Target, a DDE-type integrase/transposase/recombinase from Halorubrum: MAEIVRFRMESAYLNTRLHGQKFWLYGAVDPQTNEILHVSLYPTVNKQTTRWFLTELHWRYQLDNVEFLVDDADYLGLVLAEDGYRFQIIRHGNRNAIERVFWGIERRTSSFANSFSNVALETAQNWLEAFAVYHNSRQT

Starting design, a 65-residue minibinder: MKFDDKFSVSPDDLKKFVDSIAETFPDPEMKKLAEKFKKAISSDDFTKDEFLKYMDEILELLDKR

Co-folded model of the target and the binder:
């Protein structure tokens, strides 16, 4: 049997100051290395945005031997079950790296929000990719 | 620019991001940093180490706010 690899997947509200529009961040993190595997922004969260995030993740990684660790947001678990992924729901407990990453991103994105008003999603996505490079370079 | 296998950062988009920071926080220290970062991004020999250094500096200035 192939070795099981675990990905932490979460979604979080990301409030921007400039236009008050809600954005939601999906992220996948390797819980052993604390590295960001993928991040994307969507204007909402539901089953469809969850499937889209998984599609983007599949573009970068083989998922056959991955077990997803997710919070109890119902759209995450429902899609993983319906689409045949291995997963566990982690209800609470430890602060983990992805919570720190999302909080740091949210804090800093709010600081940058003034310039995001016209192209906020695309600009914020580019920032997330730059931040992911920066964050991963600081991990061991 | 591709500093790792997972993520690609456009030099033009990164310069736009740096410009938006300096516009939002237009104090002289931030403006000087933004100009140095953009010049480095435009250089043929821009390295990952330079990217990390400037990201550290920008985030440090923002954390003071």
């Amino acid at each position: 049997m192939a070795e099981i690899v675990r990905f932490r997947m979460e979604s979080a509200y990301l409030n921007t100051r400039l236009h008050g529009q809600k954005f939601w961040l999906y992220g996948a993190v390797d819980p052993q290395t604390n590295e960001i595997l993928h991040v994307s922004l969507y204007p909402t969260v539901n089953k469809q945005t969850t499937r889209w995030f998984l599609t983007e993740l599949h573009w970068r990684y083989q998922l056959d031997n991955v077990e997803f660790l997710v919070d109890d947001a119902d759209y995450l678990g429902l899609v993983l079950a319906e689409d045949g992924y291995r997963f566990q729901i982690i209800r609470h407990g430890n602060r983990n790296a992805i919570e720190r990453v999302f909080w740091g991103i949210e804090r800093r994105t709010s600081s940058f929000a003034n310039s995001f008003s016209n192209v906020a999603l695309e600009t914020a996505q580019n920032w997330l990719e730059a931040f992911a490079v920066y964050h991963n370079s600081r991990q061991t | 620019m591709k500093f790792d296998d997972k993520f690609s950062v456009s030099p033009d988009d990164l310069k736009k991001f740096v410009d938006s920071i300096a516009e939002t926080f237009p104090d002289p220290e931030m403006k000087k940093l933004a100009e140095k970062f953009k010049k480095a991004i435009s250089s043929d020999d821009f390295t990952k180490d330079e990217f990390l250094k400037y990201m550290d500096e920008i985030l440090e200035l923002l954390d003071k706010r």

The site was mostly helical, covering target residues from Arg107 to Arg138, with a neighbouring edge around target Glu35 to His38, Arg60 and Tyr61. The starting binder met it with its N-terminal loop, helix 1, the loop after that helix, and helix 3. All structures and binding effects described here were inferred by computation, and none was observed in an experiment.

Each mutant was built on the incumbent, the best design up to that point, and compared with it. Substitutions always refer to the binder. Residues numbered above 65 belong to the target, and lower-numbered target residues are marked as such.

The first mutant combined Phe3 to Leu, Phe51 to Gly and Leu62 to Phe, which was predicted to render the binder far less potent than the starting design. Phe3 had rested on Val133, Phe51 in helix 3 had covered Ala130, Val133 and Tyr134, and Leu62, further along that helix, had met Phe112. The mutant could not be placed reliably on the target. Glycine removes a side chain altogether and tends to destabilize helices, so position 51 was a plausible cause, though any of the three could have contributed.

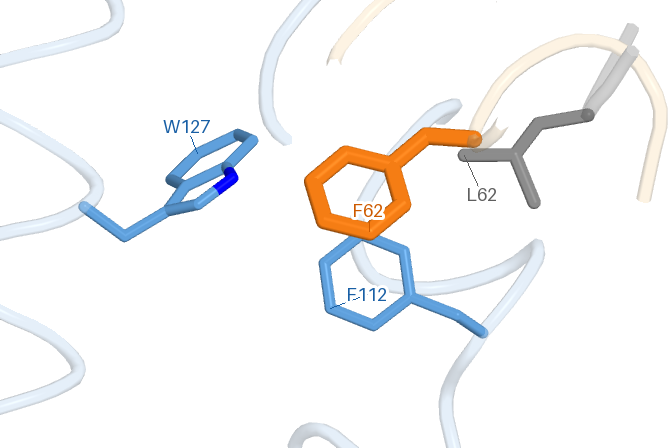
Leu62 to Phe near target Phe112 and Trp127, with the old side chain gray, the new one orange and target residues blue, as in all the close-ups. Each close-up shows one of several predicted models, with close polar atoms joined by dashes; the text goes by what most predictions agree on, which may be fewer bonds.

For Asp13 to Ile, Leu14 to Lys and Phe25 to Leu together, the predicted result was a setback. In helix 1, Asp13 had lain against Asn126, whereas isoleucine only grazed Asn126 and Glu129. Leu14 had brushed Ala130, and lysine found no lasting partner. Loop position 25 traded Ser111 for Trp127. Elsewhere, Ile58 reached Trp127 and Leu62 made a backbone hydrogen bond to Ser111, while Phe3 left Val133. Setting a hydrocarbon beside polar target residues, or a charge in place of a leucine, may have outweighed the gains.

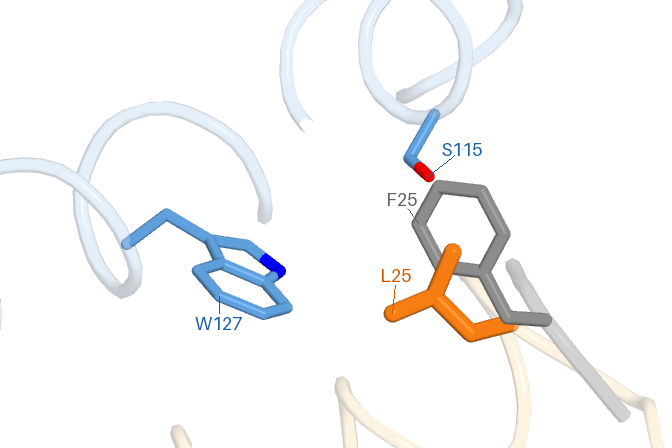
Phe25 to Leu with target Ser115 and Trp127, the old binder laid onto the new pose.

According to the prediction, Met55 to Phe made the binder no better or worse at holding the target. From helix 3, methionine had touched Tyr134, and the ring extended that contact to Trp127, Ala130 and Phe131. Ser10 also gained a backbone hydrogen bond to Asn126, and Asp13 a hydrogen bond to Thr123. The hydrophobic surface evidently had room for an aromatic group, but the contacts did not explain why it brought no advantage. Met55 was retained.

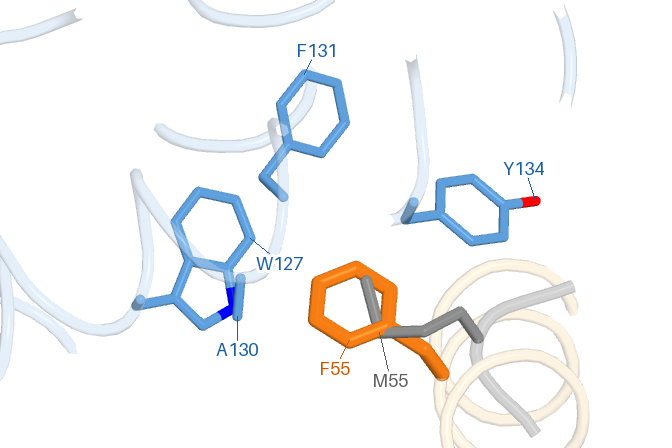
Met55 to Phe among target Trp127, Ala130, Phe131 and Tyr134.

Against the target, the Leu59 to Met form performed worse than the incumbent in the model. Leucine, in helix 3, had sat against Arg108 and Tyr134, and methionine kept both and added Phe131. Ser20 and Thr24 picked up hydrogen bonds to Ser115, while Lys6 came away from target Leu37. These changes gave no clear reason for the decline. Possibly the branched leucine filled the space with less loss of flexibility than methionine.

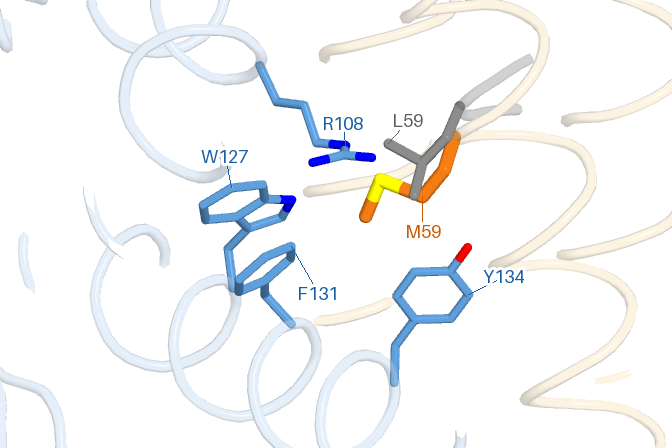
Leu59 to Met with target Arg108, Trp127, Phe131 and Tyr134.

Lys6 to Glu, Phe7 to Ile and Phe25 to His were together expected to leave the binder much less potent than the incumbent. In the N-terminal loop, Lys6 had formed a salt bridge with target Glu35, leaned on target Leu37 and made a backbone hydrogen bond to target Arg60. Phe7 had spanned from target Ile36 and His38 to Glu129, Ala132 and Val133, and Phe25 had touched Ser111. No trustworthy arrangement of the complex emerged. Facing one acid with another and removing a broad ring both looked costly, but their effects could not be separated.

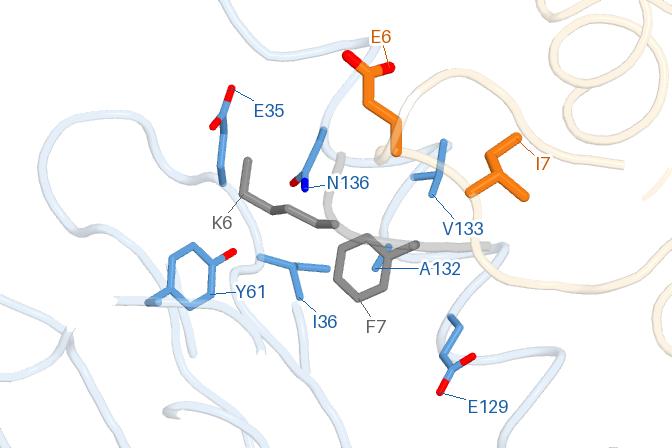
Phe7 to Ile and Lys6 to Glu with target Glu35, Ile36, Tyr61, Glu129, Ala132, Val133 and Asn136.

Asp56 to Glu came out as a computed improvement. The longer helix 3 acid kept the salt bridge to Arg138 and the packing on Tyr134, but gave up the hydrogen bond to that tyrosine. Ser10 and Asp13 gained hydrogen bonds to Asn126 and Thr123 respectively, while Phe3 left Val133 and Lys6 left target Leu37. The same new bonds had appeared with Met55 to Phe to no benefit, so they did not fully account for the gain. This mutant became the incumbent.

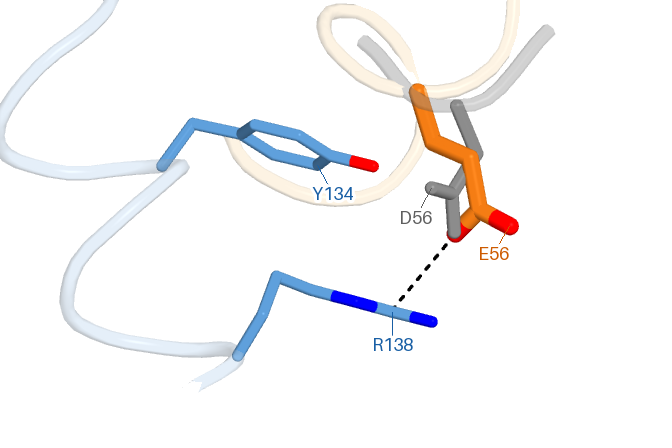
Asp56 to Glu beside target Tyr134 and Arg138.

By the prediction, Ser8 to Lys, Phe17 to Met and Ile21 to Ala jointly made the binder better at holding the target. Loop position 8 exchanged a backbone hydrogen bond to Glu129 for packing against target Arg60. In the incumbent, Phe17 of helix 1 had lain among Ser115, Phe116, Val119, Thr123, Ala124 and Trp127, whereas methionine met Asn126, Trp127 and Ala130. Position 21 touched Trp127 both before and after. Val9 gained Asn126 and Glu129, and Phe7 moved onto Ala130, away from Ala132 and target Ile36 and His38. Slimmer side chains may have let helix 1 settle more comfortably over the tryptophan. All three substitutions were carried forward, with none individually credited.

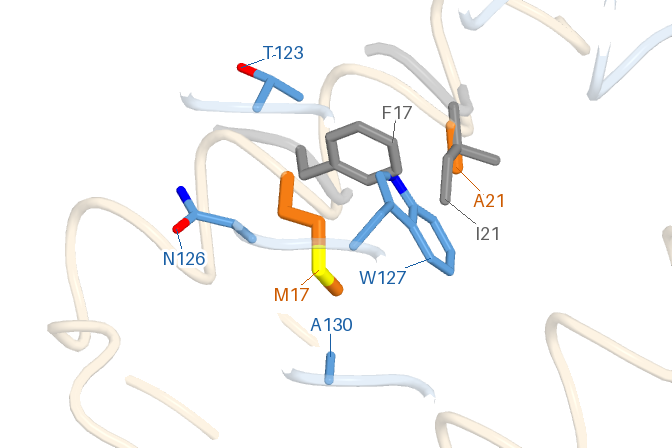
Phe17 to Met and Ile21 to Ala with target Thr123, Asn126, Trp127 and Ala130, the old binder laid onto the new pose.

The Phe51 to Leu form was predicted to perform far worse than the new incumbent. The ring had covered Ala130 and Val133, but leucine held no stable contact with the target. The binder shifted, taking Phe7 off Ala130 and both Lys6 and Lys8 off target Arg60. Because this substitution stood alone, it suggested that hydrophobicity was not enough at position 51. The reach and flat face of phenylalanine seemed necessary to cover these small target side chains.

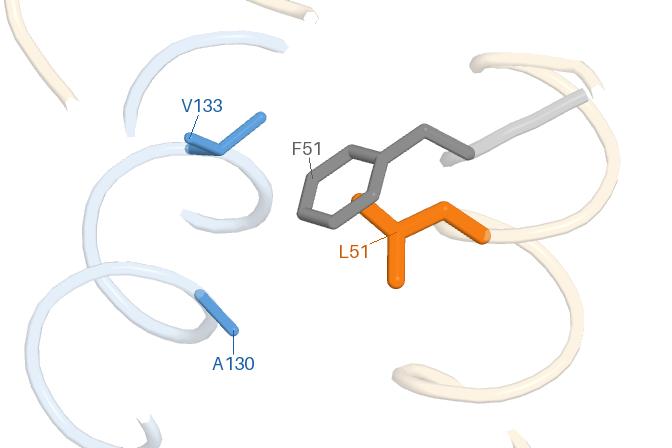
Phe51 to Leu opposite target Ala130 and Val133.

Combining Phe7 to Leu, Phe51 to Met and Leu52 to Ile was expected to make the binder far less potent than the incumbent. Both phenylalanines had touched Ala130 and Val133, with Phe7 also on Glu129, and Leu52 in helix 3 had met Val133, Tyr134 and Ser137. The model found no dependable placement for this mutant. All three replacements were hydrophobic, so the result again pointed toward shape, although it did not show how much each mattered.

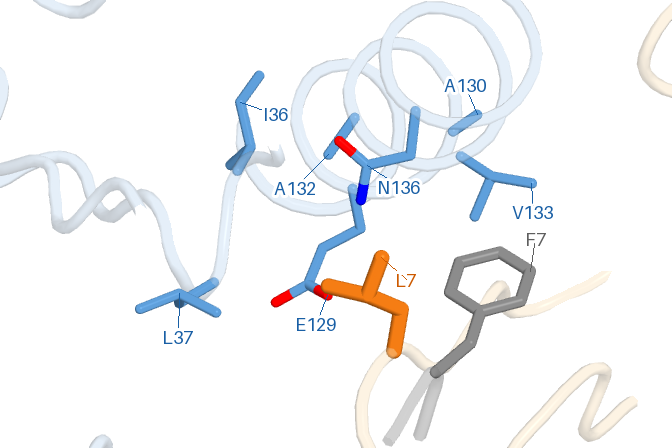
Phe7 to Leu with target Ile36, Leu37, Glu129, Ala130, Ala132, Val133 and Asn136.

For Lys8 to Ser, Leu62 to Met and Asp63 to Glu, the computed verdict was a large setback. Serine lost the contact with target Arg60 and only skimmed Glu129. Methionine kept Phe112 but not Thr109, both of which Leu62 had touched. Glu63 turned simple contact with Arg108 into a salt bridge, and Lys6 moved from target Arg60 to pair with target Glu35. Phe7 exchanged Ala130 for target Ile36, and Val9 left Asn126. The added charge pairs apparently could not make up for the altered packing.

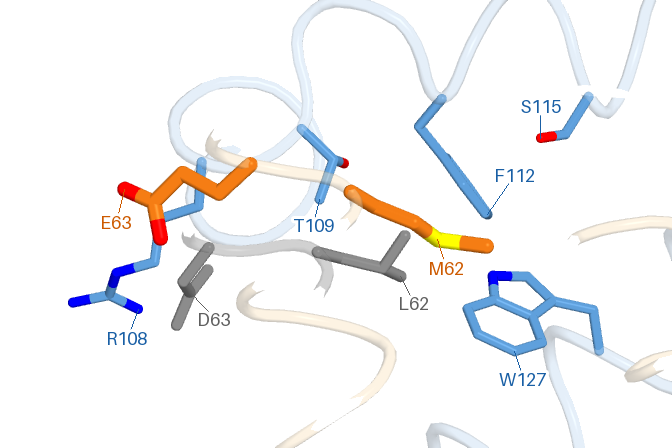
Leu62 to Met and Asp63 to Glu with target Arg108, Thr109, Phe112, Ser115 and Trp127.

According to the model, Lys8 to Gly, Val9 to Leu, Asp13 to Gln and Leu62 to Met made the binder much worse at holding the target. Gly8 had no persistent partner, and position 9 kept Glu129 while trading Asn126 for Ala130. Gln13 met Asn126 and removed a like-charge approach between Asp13 and Glu122. Met62 lay on Phe112 and Trp127, again without Thr109, while Lys6 left target Arg60 and Tyr61. This mutant and the previous one both lost Lys8 and gained Met62, which cast suspicion on those changes without distinguishing them.

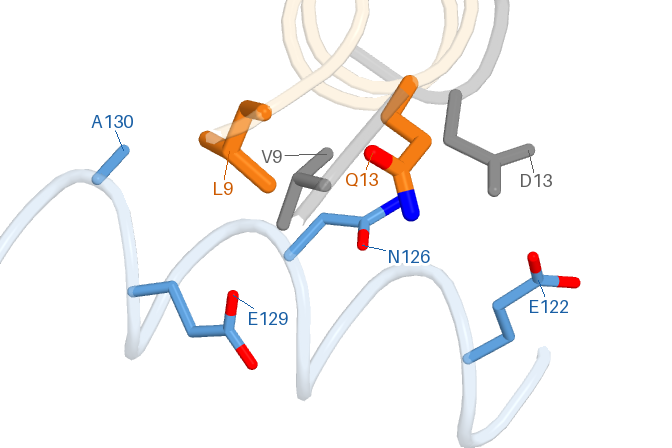
Val9 to Leu and Asp13 to Gln with target Glu122, Asn126, Glu129 and Ala130.

The form carrying Ser10 to Tyr, Phe25 to Tyr, Leu52 to Val and Glu56 back to Asp performed better than the incumbent in the prediction. Loop residue Ser10 had made no regular contact, and tyrosine rested on Asn126. Tyr25 only brushed Ser111, where phenylalanine had packed against Ser111 and Phe112. Val52 kept Tyr134 but released Val133 and Ser137. Asp56 hydrogen-bonded to Tyr134 and paired with Arg138, whereas the incumbent's glutamate had merely touched the tyrosine. The binder also shifted, returning Phe3 to Val133 and moving Lys6 from target Arg60 and Tyr61 to target Glu35 and Leu37. All four substitutions passed into the incumbent. Since glutamate had been favored earlier, the better acid at position 56 may have depended on its surroundings.

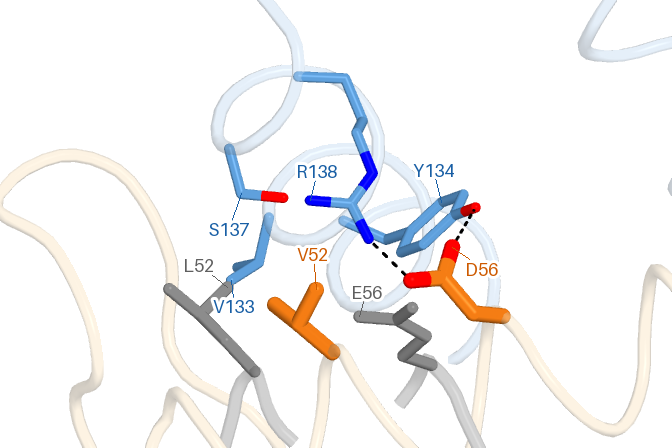
Leu52 to Val and Glu56 to Asp with target Val133, Tyr134, Ser137 and Arg138.

Met17 to Tyr was predicted to render the binder less potent than this incumbent. Methionine now nestled among Ala113, Phe116, Thr123 and Trp127. Of these, tyrosine kept only Trp127, and it turned to Phe112. Meanwhile Met55 lost Phe112 and Leu62 lost Ser111. A rigid ring probably fitted the recess less well and crowded helix 3, in keeping with the earlier gain when Phe17 was among the residues replaced.

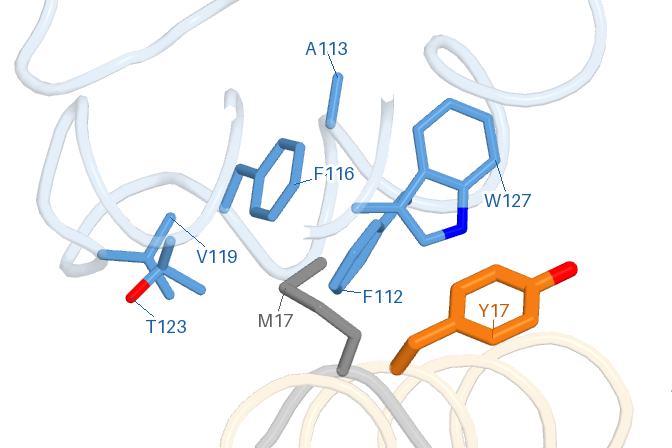
Met17 to Tyr with target Phe112, Ala113, Phe116, Val119, Thr123 and Trp127.

Asp4 to Glu, Val9 to Arg, Tyr25 to Ile and Phe51 to Asn amounted to a severe predicted setback. Asp4 had only grazed Val133 and Asn136, and Tyr25 had grazed Ser111. Val9 and Phe51, however, had both covered Ala130 and Val133, with Phe51 also on Tyr134. The mutant's position on the target was left uncertain. Putting charged and polar groups over that nonpolar patch was the likeliest explanation, though an untested one.

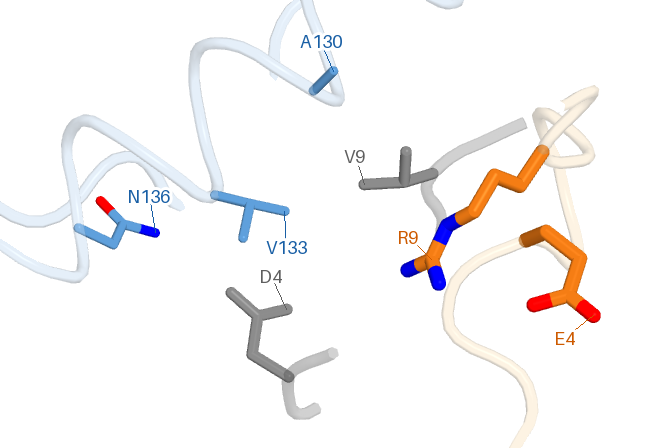
Val9 to Arg and Asp4 to Glu with target Ala130, Val133 and Asn136, the mutant laid onto the earlier design's pose.

In the prediction, Phe3 to Leu left the binder about as good at holding the target as before. Leucine did not maintain the ring's contact with Val133, but neighbouring Asp4 moved against that residue, and Lys6 slipped off target Leu37. Position 3 therefore seemed peripheral, and an unlikely cause of the first mutant's decline. The incumbent kept Phe3.

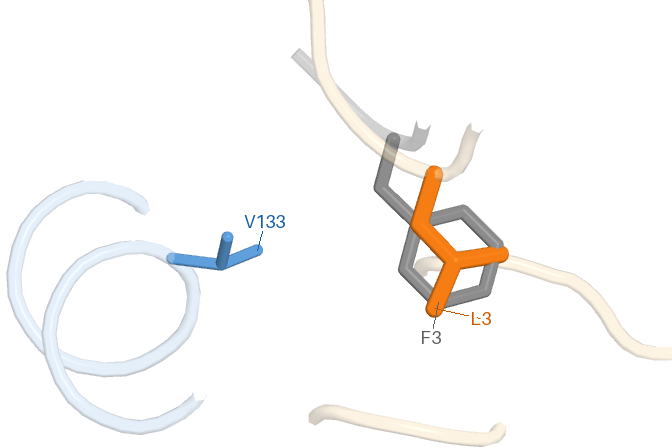
Phe3 to Leu near target Val133.

The form with Phe7 to His, Asp13 to Gly and Thr24 to Lys was computed to perform on a par with the incumbent. Histidine preserved packing on target Ile36, Glu129, Ala132 and Val133, lost target Leu37 and His38, and hydrogen-bonded to the backbone of target Ile36. Glycine gave up the hydrogen bonds from Asp13 to Thr123 and Asn126. Lys24, in helix 1, kept the contact with Asn114 and bonded to the Ser110 backbone. Lys6 swung from target Glu35 and Leu37 to target Arg60 and Tyr61. Gains and losses may have cancelled, and the substitutions were not adopted.

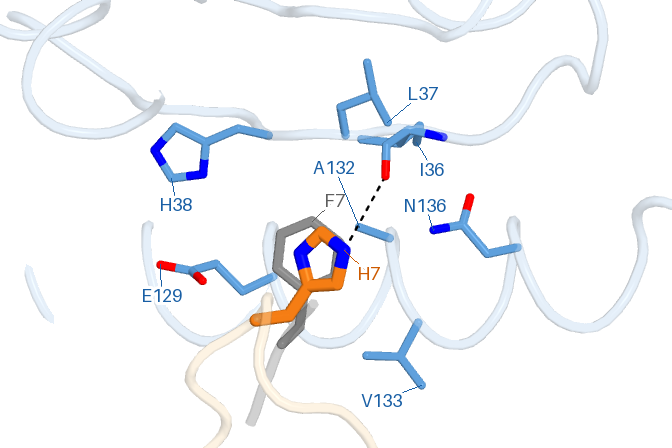
Phe7 to His with target Ile36, Leu37, His38, Glu129, Ala132, Val133 and Asn136.

The best design overall was the mutant that introduced Tyr10: MKFDDKFKVYPDDLKKMVDSAAETYPDPEMKKLAEKFKKAISSDDFTKDEFVKYMDEILELLDKR

It differed from the start by Ser8 to Lys, Ser10 to Tyr, Phe17 to Met, Ile21 to Ala, Phe25 to Tyr and Leu52 to Val. It was predicted to bind far better than the starting design, and its interface was modelled with confidence.

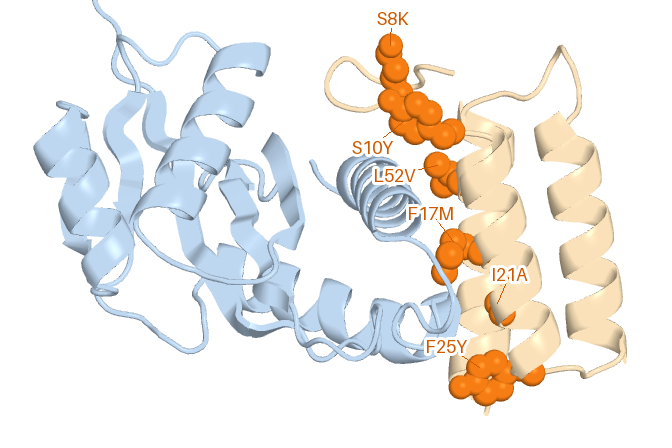
The whole final complex, with the target pale blue, the binder pale orange and the side chains that differ from the start as orange spheres.

The predictions favored a binder that covered two hydrophobic areas of the target. Over Ala130, Val133 and Tyr134, the clearest requirement was phenylalanine at position 51, since every mutant lacking it fared far worse. Val9 and a flat ring at position 7 shared that area, and histidine was tolerated at 7 in one combination. Around Phe112 and Trp127, the model preferred flexible methionine to tyrosine at 17 and leucine to methionine at 59. Ala21, Leu62, Lys8 and Tyr10 were also part of the best design, but none was tested alone.

At the rim, the favored design set an acid at 56 against Arg138, Asp63 against Arg107 and Arg108, and Lys6 against target Glu35. Positions 3 and 55 each accepted another hydrophobic side chain. The predictions argued against shrinking Phe51 or putting a bulky ring at 17 and, more tentatively, against polar groups over Ala130 and Val133, an acid at 6 or methionine at 62. Extra contacts and salt bridges alone were a poor guide to predicted binding.